# Mutations at the interface of an antibody Fv and a Sushi domain

The surface covered by this antibody Fv spans several strands and adjoining loops of a Sushi domain from the rat zona pellucida sperm-binding protein 3 receptor. It mixes hydrophobic side chains with polar groups and exposed backbone.

Target sequence: ATCEPPPVINNGKHSGREEDLYTYGSMVIYSCDPSYTLFGNASIVCTVVNKTVGVWSPHPPACEK

Starting Fv: VH: QVQLVQSGAEVKKPGSSVKVSCKASGYTFNNKEIHWVRQAPGQGLEWMGEILPGLDWTDYNQRFKGRVTITADESTSTAYMELSSLRSEDTAVYYCAREHHDGGELENIWGQGTLVTVSS VL: DIVMTQTPLSLSVTPGQPASISCRSSQSSYYSGEYKLLHWYLQKPGQSPQLLIYEASNRASGVPDRFSGSGSGTDFTLKISRVEAEDVGVYYCMQFYKKPYTFGQGTKLEIK

This is the structural model for those sequences.
């Protein structure tokens, strides 16, 4: 199973590339734009639900002032 | 079977350094975060920092940045935490811990702890 | 840093009776939405901590259903519906939404 590209977050970015193939165990790191604070988990990993659906877990973080 | 096995207890003098190892087995090492947490005798828990080995990405509690270095060796599935310029108040049990999300559940595994005693 | 305050700091419970532990954060959530990155850990005597409840209300694998968690914003509660001897230890809440991640000071649970 594969995951869609990692979710885009406001005022931040992730380490993955749009064209990459994201499979079980693939991981990305989020960072926030200058002056924003990261809330939540900086990293997420592609996992599976019911052995067939790729999902990112945990939830992506938020970037807020 | 997921396991984190830490190196043995150490006795250190003030001003020296200690490096604690945390060997992982039973899972894919490089795509899980390893956190380091310490507990002084009779005290609560204090987060020190984390590493994501596959991306060689670290982040530190600012209280320890400058004295703590967290590294990982993917070939041996081992994470390391090195604390320098030791003081008596650094006497504590040091834990490594791994978090893993799979199928909507969170799994959390801790090493057995490593007692570091700093005394003159 | 976010300060997590637990109450009570200790409690002594007759087996079979309920117990309740509160955890309050020093700041309102900066994190809008439904993500409750508050975990509960139990450290049994002589052991490493173990995850009990994640994201405020989800029981970790293998945790009995007598344990439940609730709360949002700054106020969170762990409840044990019927305390058993194996529940003895120190309970910690931990916030995992803003670095540095911080733990409450702990609540020691003992059996009367």
């Amino acid at each position: 199973a594969t995951c869609e590209p990692p979710p885009v977050i406001n005022n931040g970015k992730h380490s993955g590339r749009e064209e990459d193939l994201y499979t079980y165990g693939s991981m990305v790191i989020y960072s926030c734009d200058p002056s924003y604070t990261l809330f939540g988990n900086a990293s997420i990993v592609c996992t599976v639900v019911n052995k067939t659906v790729g999902v990112w877990s945990p939830h992506p973080p938020a970037c807020e002032k | 079977q997921v396991q984190l096995v830490q190196s043995g207890a150490e006795v250190k003098k003030p001003g020296s350094s200690v490096k604690v190892s945390c060997k992982a087995s039973g899972y894919t090492f490089n795509n899980k975060e390893i956190h380091w947490v310490r507990q002084a005798p009779g005290q609560g828990l204090e987060w020190m920092g984390e590493i994501l080995p596959g991306l060689d990405w670290t982040d530190y509690n600012q209280r320890f940045k400058g004295r703590v270095t967290i590294t990982a060796d993917e070939s041996t599935s081992t994470a390391y935490m090195e604390l320098s310029s030791l003081r008596s108040e650094d006497t504590a049990v040091y834990y490594c811990a791994r978090e893993h999300h799979d199928g909507g559940e969170l799994e959390n595994i801790w090493g057995q702890g490593t007692l570091v005693t700093v005394s003159s | 840093d976010i300060v997590m305050t637990q109450t009570p700091l200790s409690l002594s419970v007759t087996p079979g009776q309920p117990a309740s532990i509160s955890c309050r954060s020093s700041q309102s959530s900066y994190y809008s939405g439904e993500y409750k990155l508050l975990h509960w850990y139990l450290q049994k005597p002589g052991q490493s901590p173990q995850l009990l409840i994640y994201e405020a209300s989800n029981r970790a694998s293998g945790v009995p259903d007598r344990f439940s968690g609730s709360g949002s914003g700054t106020d969170f509660t762990l409840k044990i519906s019927r305390v058993e001897a194996e529940d003895v230890g120190v309970y910690y809440c931990m916030q995992f939404y803003k670095k540095p991640y911080t733990f409450g000071q702990g609540t020691k649970l003992e059996i009367k």

All structures, and all gains or losses in binding, were computed rather than measured. Each step mutated the parent sequence, meaning the best design so far. Numbering runs sequentially along each chain, and binder residues are labelled heavy or light.

## 1. Heavy Asn31 to His and heavy Glu33 to Gln

With heavy Asn31 to His and heavy Glu33 to Gln, the binder was expected to bind far less tightly. In CDR-H1, the asparagine had touched target Gly25 and Met27 and hydrogen-bonded to the Gly25 backbone, while the glutamate had bonded to target Ser43. The variant could not be placed reliably, and neither mutation could be blamed alone.

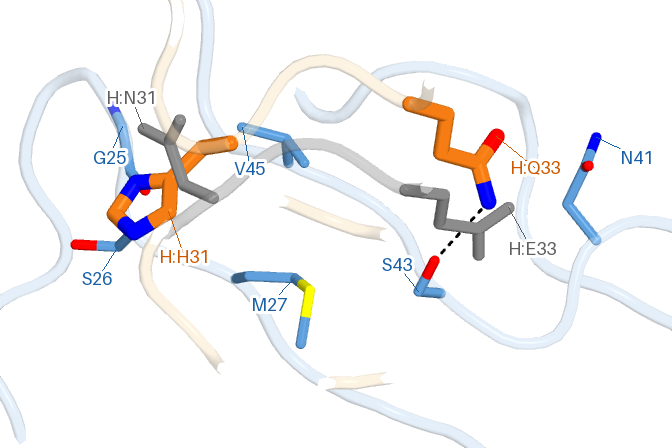
Heavy Asn31 to His and Glu33 to Gln (old side chains gray, new orange), with target Gly25, Met27 and Ser43 (blue). Dashes in these pictures mark polar contacts in a single prediction; the discussion ignores those that don't recur across predictions.

## 2. Light Tyr35 to Asn

The light Tyr35 to Asn variant was predicted to bind far less avidly than the parent sequence. This CDR-L1 tyrosine had rested against target His59. The new binding geometry was uncertain, but asparagine was probably too short to replace the ring.

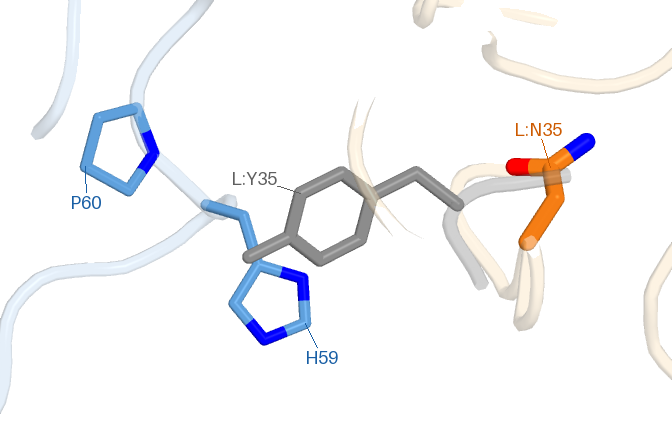
Light Tyr35 to Asn, with target His59 and Pro60.

## 3. Light Phe96 to Leu

Introduced into the binder, light Phe96 to Leu severely compromised the modelled affinity. The CDR-L3 phenylalanine had lain against target Asn41. Leucine is also hydrophobic, so the ring's size or flatness may have mattered, although no dependable complex emerged to confirm this.

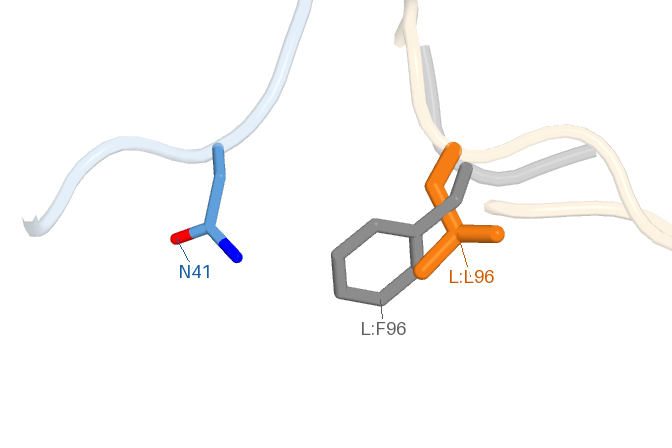
Light Phe96 to Leu, with target Asn41.

## 4. Heavy Glu33 to Arg and light Leu37 to Ile

With heavy Glu33 to Arg and light Leu37 to Ile, binding was expected to be much weaker. The CDR-L1 leucine had only grazed target Gly40, whereas the glutamate had hydrogen-bonded to target Ser43. Replacing that acceptor with a long cation was a plausible cause, but the mutations were not separated and the variant's placement was doubtful.

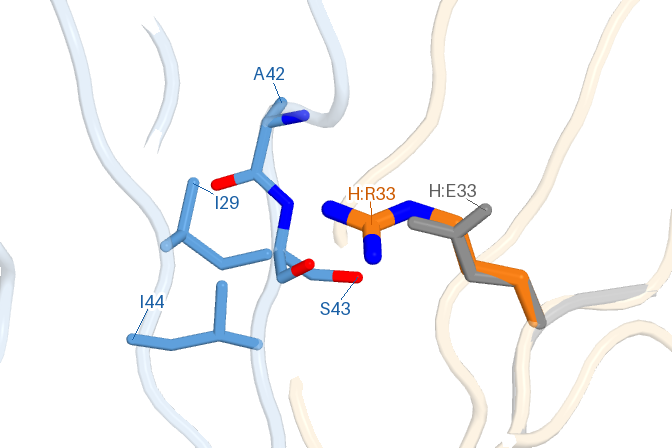
Heavy Glu33 to Arg, superimposed on the parent's pose, with target Ile29, Ala42 and Ser43.

## 5. Heavy His101 to Val

The heavy His101 to Val variant was predicted to bind much less avidly than its parent. The CDR-H3 histidine had sat against target Ser57 and Pro58. Short, branched valine may have fitted that surface poorly, though its contacts could not be established.

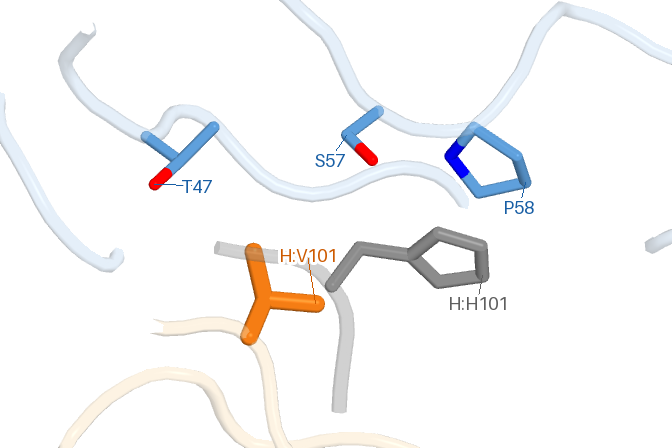
Heavy His101 to Val, with target Thr47, Ser57 and Pro58.

## 6. Light Tyr35 to Phe

Light Tyr35 to Phe gave a sharply reduced computed affinity. Phenylalanine retains the ring that had met target His59 and lacks only the hydroxyl. That group therefore seemed important, but the parent's contacts did not reveal why, and the variant had no trustworthy pose.

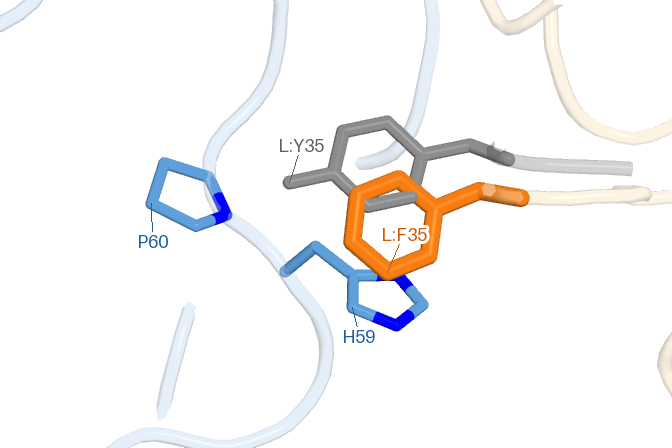
Light Tyr35 to Phe, with target His59 and Pro60.

## 7. Heavy Gly103 to Leu

With heavy Gly103 to Leu, the binder was expected to bind far less tightly. This CDR-H3 glycine had brushed target Thr47 and Val48. The variant's orientation remained unresolved, but a side chain may have crowded the site or restricted the loop's conformation.

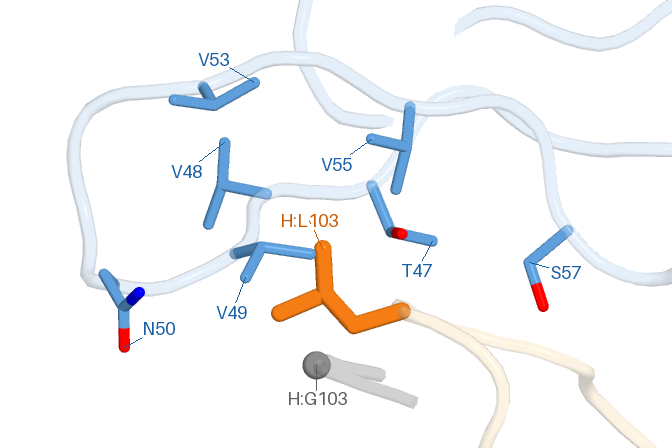
Heavy Gly103 to Leu, superimposed on the parent's pose, with target Thr47, Val48 and Val49.

## 8. Heavy Leu55 to Phe

The heavy Leu55 to Phe variant was predicted to bind more avidly, and replaced the starting design as the parent sequence. Both side chains reached from CDR-H2 to target Met27 and Ile29, but the larger ring probably covered this hydrophobic patch better. Contacts also appeared in CDR-H3: heavy His100 met target Val45, and heavy Asp102 settled against target Tyr24 and hydrogen-bonded to target Thr47.

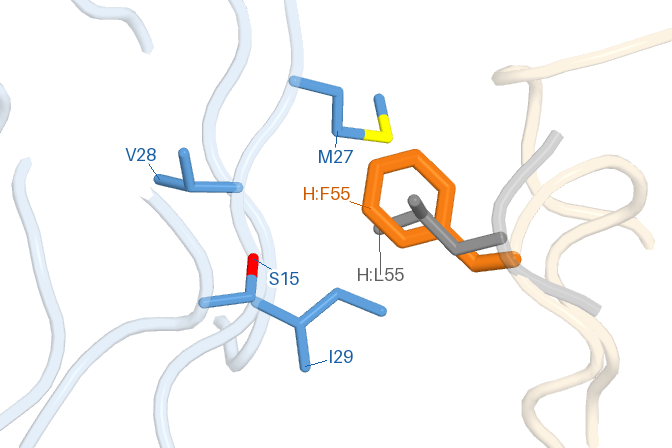
Heavy Leu55 to Phe, with target Met27 and Ile29.

## 9. Heavy Leu52 to Ile and light Tyr31 to Leu

Introduced together, heavy Leu52 to Ile and light Tyr31 to Leu improved the modelled affinity, and both were carried forward. The CDR-H2 isoleucine kept the contacts with target Met27 and Ile29. In CDR-L1, tyrosine had covered target Phe39, His59, Pro61 and Ala62, whereas leucine merely skimmed Phe39, Gly40 and Ala62. These contacts did not explain the gain, which could not be assigned to either mutation.

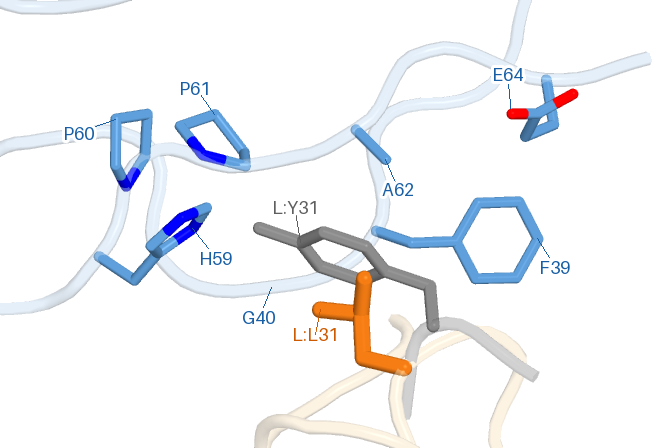
Light Tyr31 to Leu, with target Phe39, His59, Pro61 and Ala62.

## 10. Heavy His101 to Asn

With heavy His101 to Asn, far looser binding was expected. Asparagine still touched target Ser57 and Pro58, but the parent's hydrogen bonds from heavy Asp102 and the heavy Gly103 backbone to target Thr47 disappeared. Together with the valine result, this suggested that the histidine ring helped position its loop.

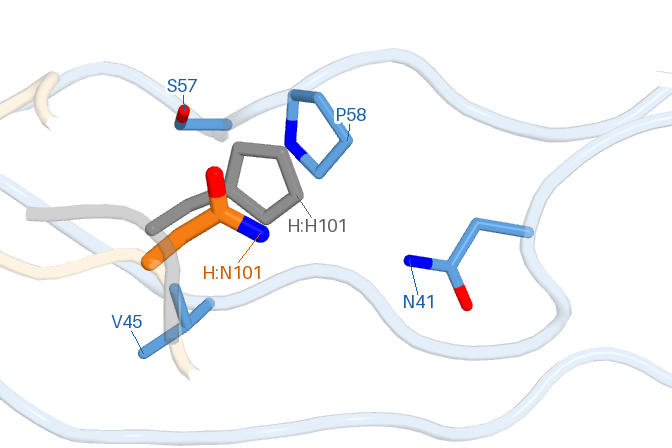
Heavy His101 to Asn, with target Ser57 and Pro58.

## 11. Heavy Asp102 to Ile

The heavy Asp102 to Ile variant was predicted to bind far less avidly than the parent sequence. Isoleucine stayed against target Tyr24 but could not reproduce the carboxylate's hydrogen bonds to target Tyr24 and Thr47. Nonpolar contact alone was apparently insufficient between these hydroxyls.

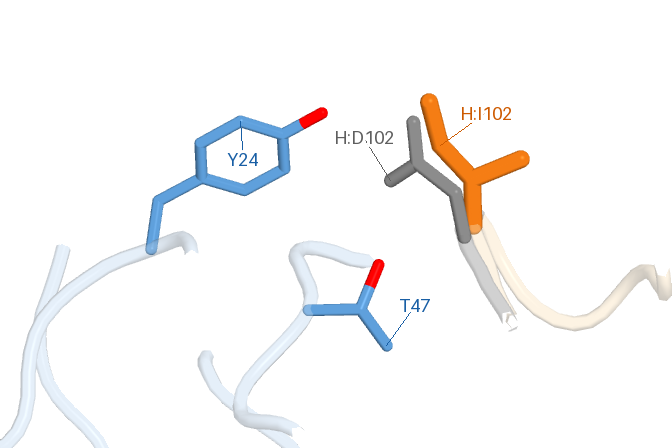
Heavy Asp102 to Ile, with target Tyr24 and Thr47.

## 12. Heavy Gly103 to Lys

Introduced into the binder, heavy Gly103 to Lys lowered the computed affinity. The backbone hydrogen bond to target Thr47 survived, so no lost contact accounted for the decline. Since leucine had also fared poorly, glycine's small size or conformational freedom probably suited this position.

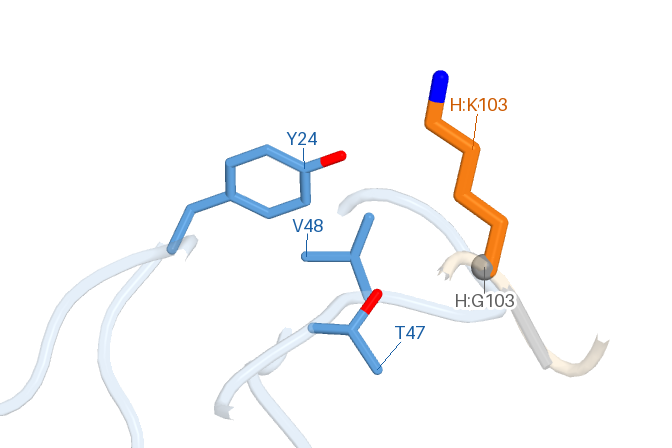
Heavy Gly103 to Lys, with target Tyr24, Thr47 and Val48.

## 13. Light Ser32 to Tyr

With light Ser32 to Tyr, the binder was expected to bind more tightly, and the mutation joined the parent sequence. The CDR-L1 serine had made no persistent contact. Tyrosine hydrogen-bonded to the backbone of target Pro60 and Pro61 and lay against target Ala62, while light Leu31 closed onto target Phe39. The longer side chain presumably carried a hydroxyl to carbonyls that serine could not reach.

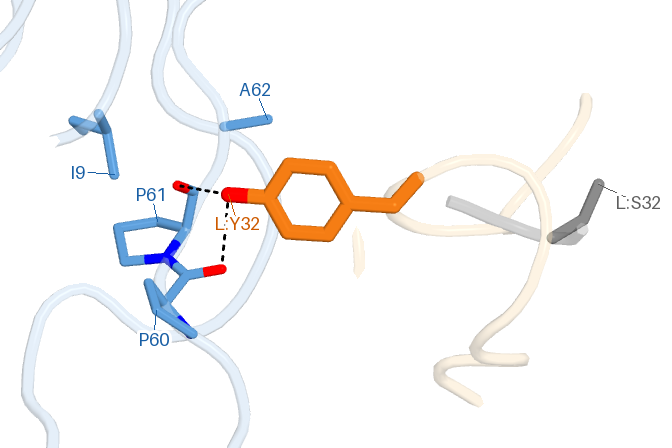
Light Ser32 to Tyr, with the previous binder superimposed on the new pose, beside target Pro60, Pro61 and Ala62.

## 14. Light Lys98 to Glu

The light Lys98 to Glu variant was predicted to bind much less avidly than its parent. Both residues leaned from CDR-L3 onto target Phe39, so the contacts offered no explanation. The charge reversal may have been electrostatically unfavorable.

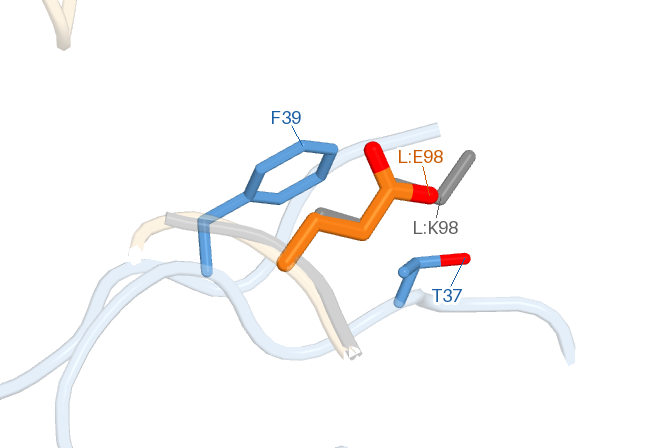
Light Lys98 to Glu, with target Thr37 and Phe39.

## 15. Light Tyr35 to Thr

Light Tyr35 to Thr compromised the modelled affinity. Contact with target His59 lapsed, and light Tyr32 lost its hydrogen bond to the backbone of target Pro60. Taken with the asparagine and phenylalanine variants, this implied that the position needed both ring and hydroxyl.

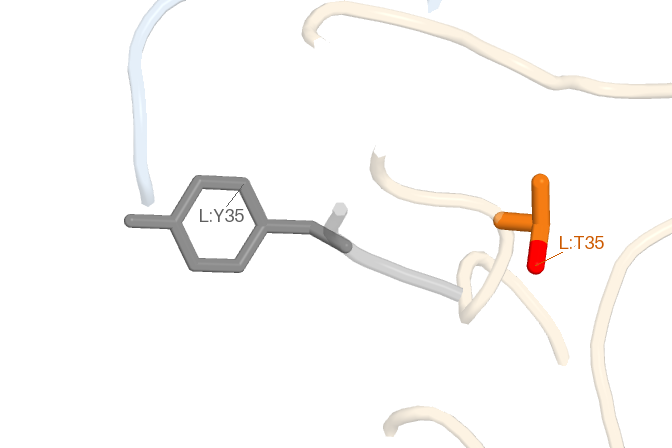
Light Tyr35 to Thr, with the previous binder superimposed on the new pose.

## 16. Heavy Gly104 to Ala

With heavy Gly104 to Ala, the binder was expected to bind about as tightly, and the parent sequence was retained. Glycine had made glancing contact with target Val49, and alanine had no lasting partner. This peripheral CDR-H3 position appeared to tolerate a methyl group without benefiting from it.

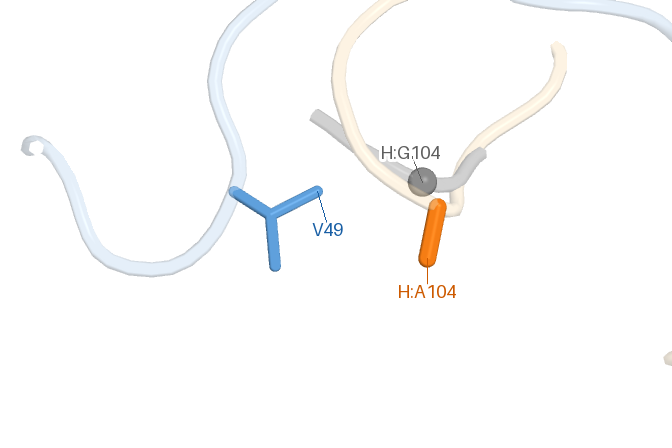
Heavy Gly104 to Ala, with target Val49.

## 17. Heavy Ile52 to Met and light Lys98 to Arg

The variant combining heavy Ile52 to Met and light Lys98 to Arg was predicted to bind far less avidly. Methionine kept contact with target Met27 but lost target Ile29, while arginine, like lysine, touched target Phe39. Poorer coverage of the hydrophobic patch may have contributed, but neither mutation was tested alone.

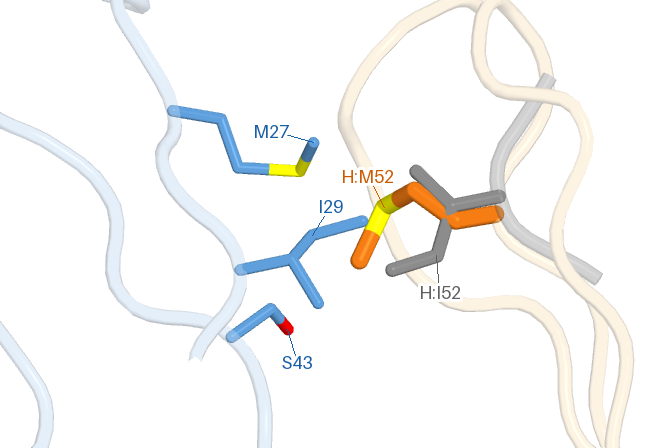
Heavy Ile52 to Met, with target Met27, Ile29 and Ser43.

## The resulting design and the target's preferences

The best design was that of step 13, carrying heavy Leu52 to Ile, heavy Leu55 to Phe, light Tyr31 to Leu and light Ser32 to Tyr. It was predicted to bind far better than the starting Fv, with a confidently modelled interface.

Final Fv: VH: QVQLVQSGAEVKKPGSSVKVSCKASGYTFNNKEIHWVRQAPGQGLEWMGEIIPGFDWTDYNQRFKGRVTITADESTSTAYMELSSLRSEDTAVYYCAREHHDGGELENIWGQGTLVTVSS VL: DIVMTQTPLSLSVTPGQPASISCRSSQSSYLYGEYKLLHWYLQKPGQSPQLLIYEASNRASGVPDRFSGSGSGTDFTLKISRVEAEDVGVYYCMQFYKKPYTFGQGTKLEIK

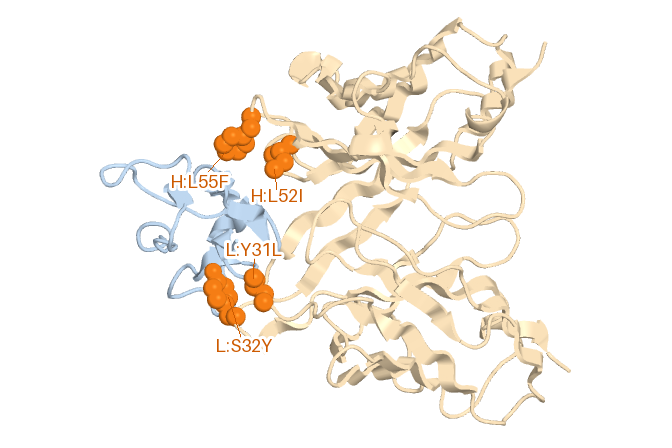
The final complex, with the target pale blue, the binder pale orange and the side chains that differ from the start as orange spheres.

On the heavy chain, the predictions favored hydrophobic cover for target Met27 and Ile29: an aromatic ring at position 55 beside a branched aliphatic residue at 52. In CDR-H3 they favored His101 against target Ser57 and Pro58, the Asp102 carboxylate between target Tyr24 and Thr47, and glycine at 103. Heavy Glu33 bonded to target Asn41 and Ser43 in the final model, although its contribution was never isolated.

On the light chain, they favored tyrosine at 32 to reach the backbone of target Pro60 and Pro61, tyrosine at 35 against target His59, phenylalanine over leucine at 96, and lysine at 98 beside target Phe39. They argued against removing the rings of heavy His101 or light Phe96, trimming light Tyr35 even by its hydroxyl, making heavy Asp102 nonpolar, adding bulk at heavy Gly103, or reversing the charge of light Lys98.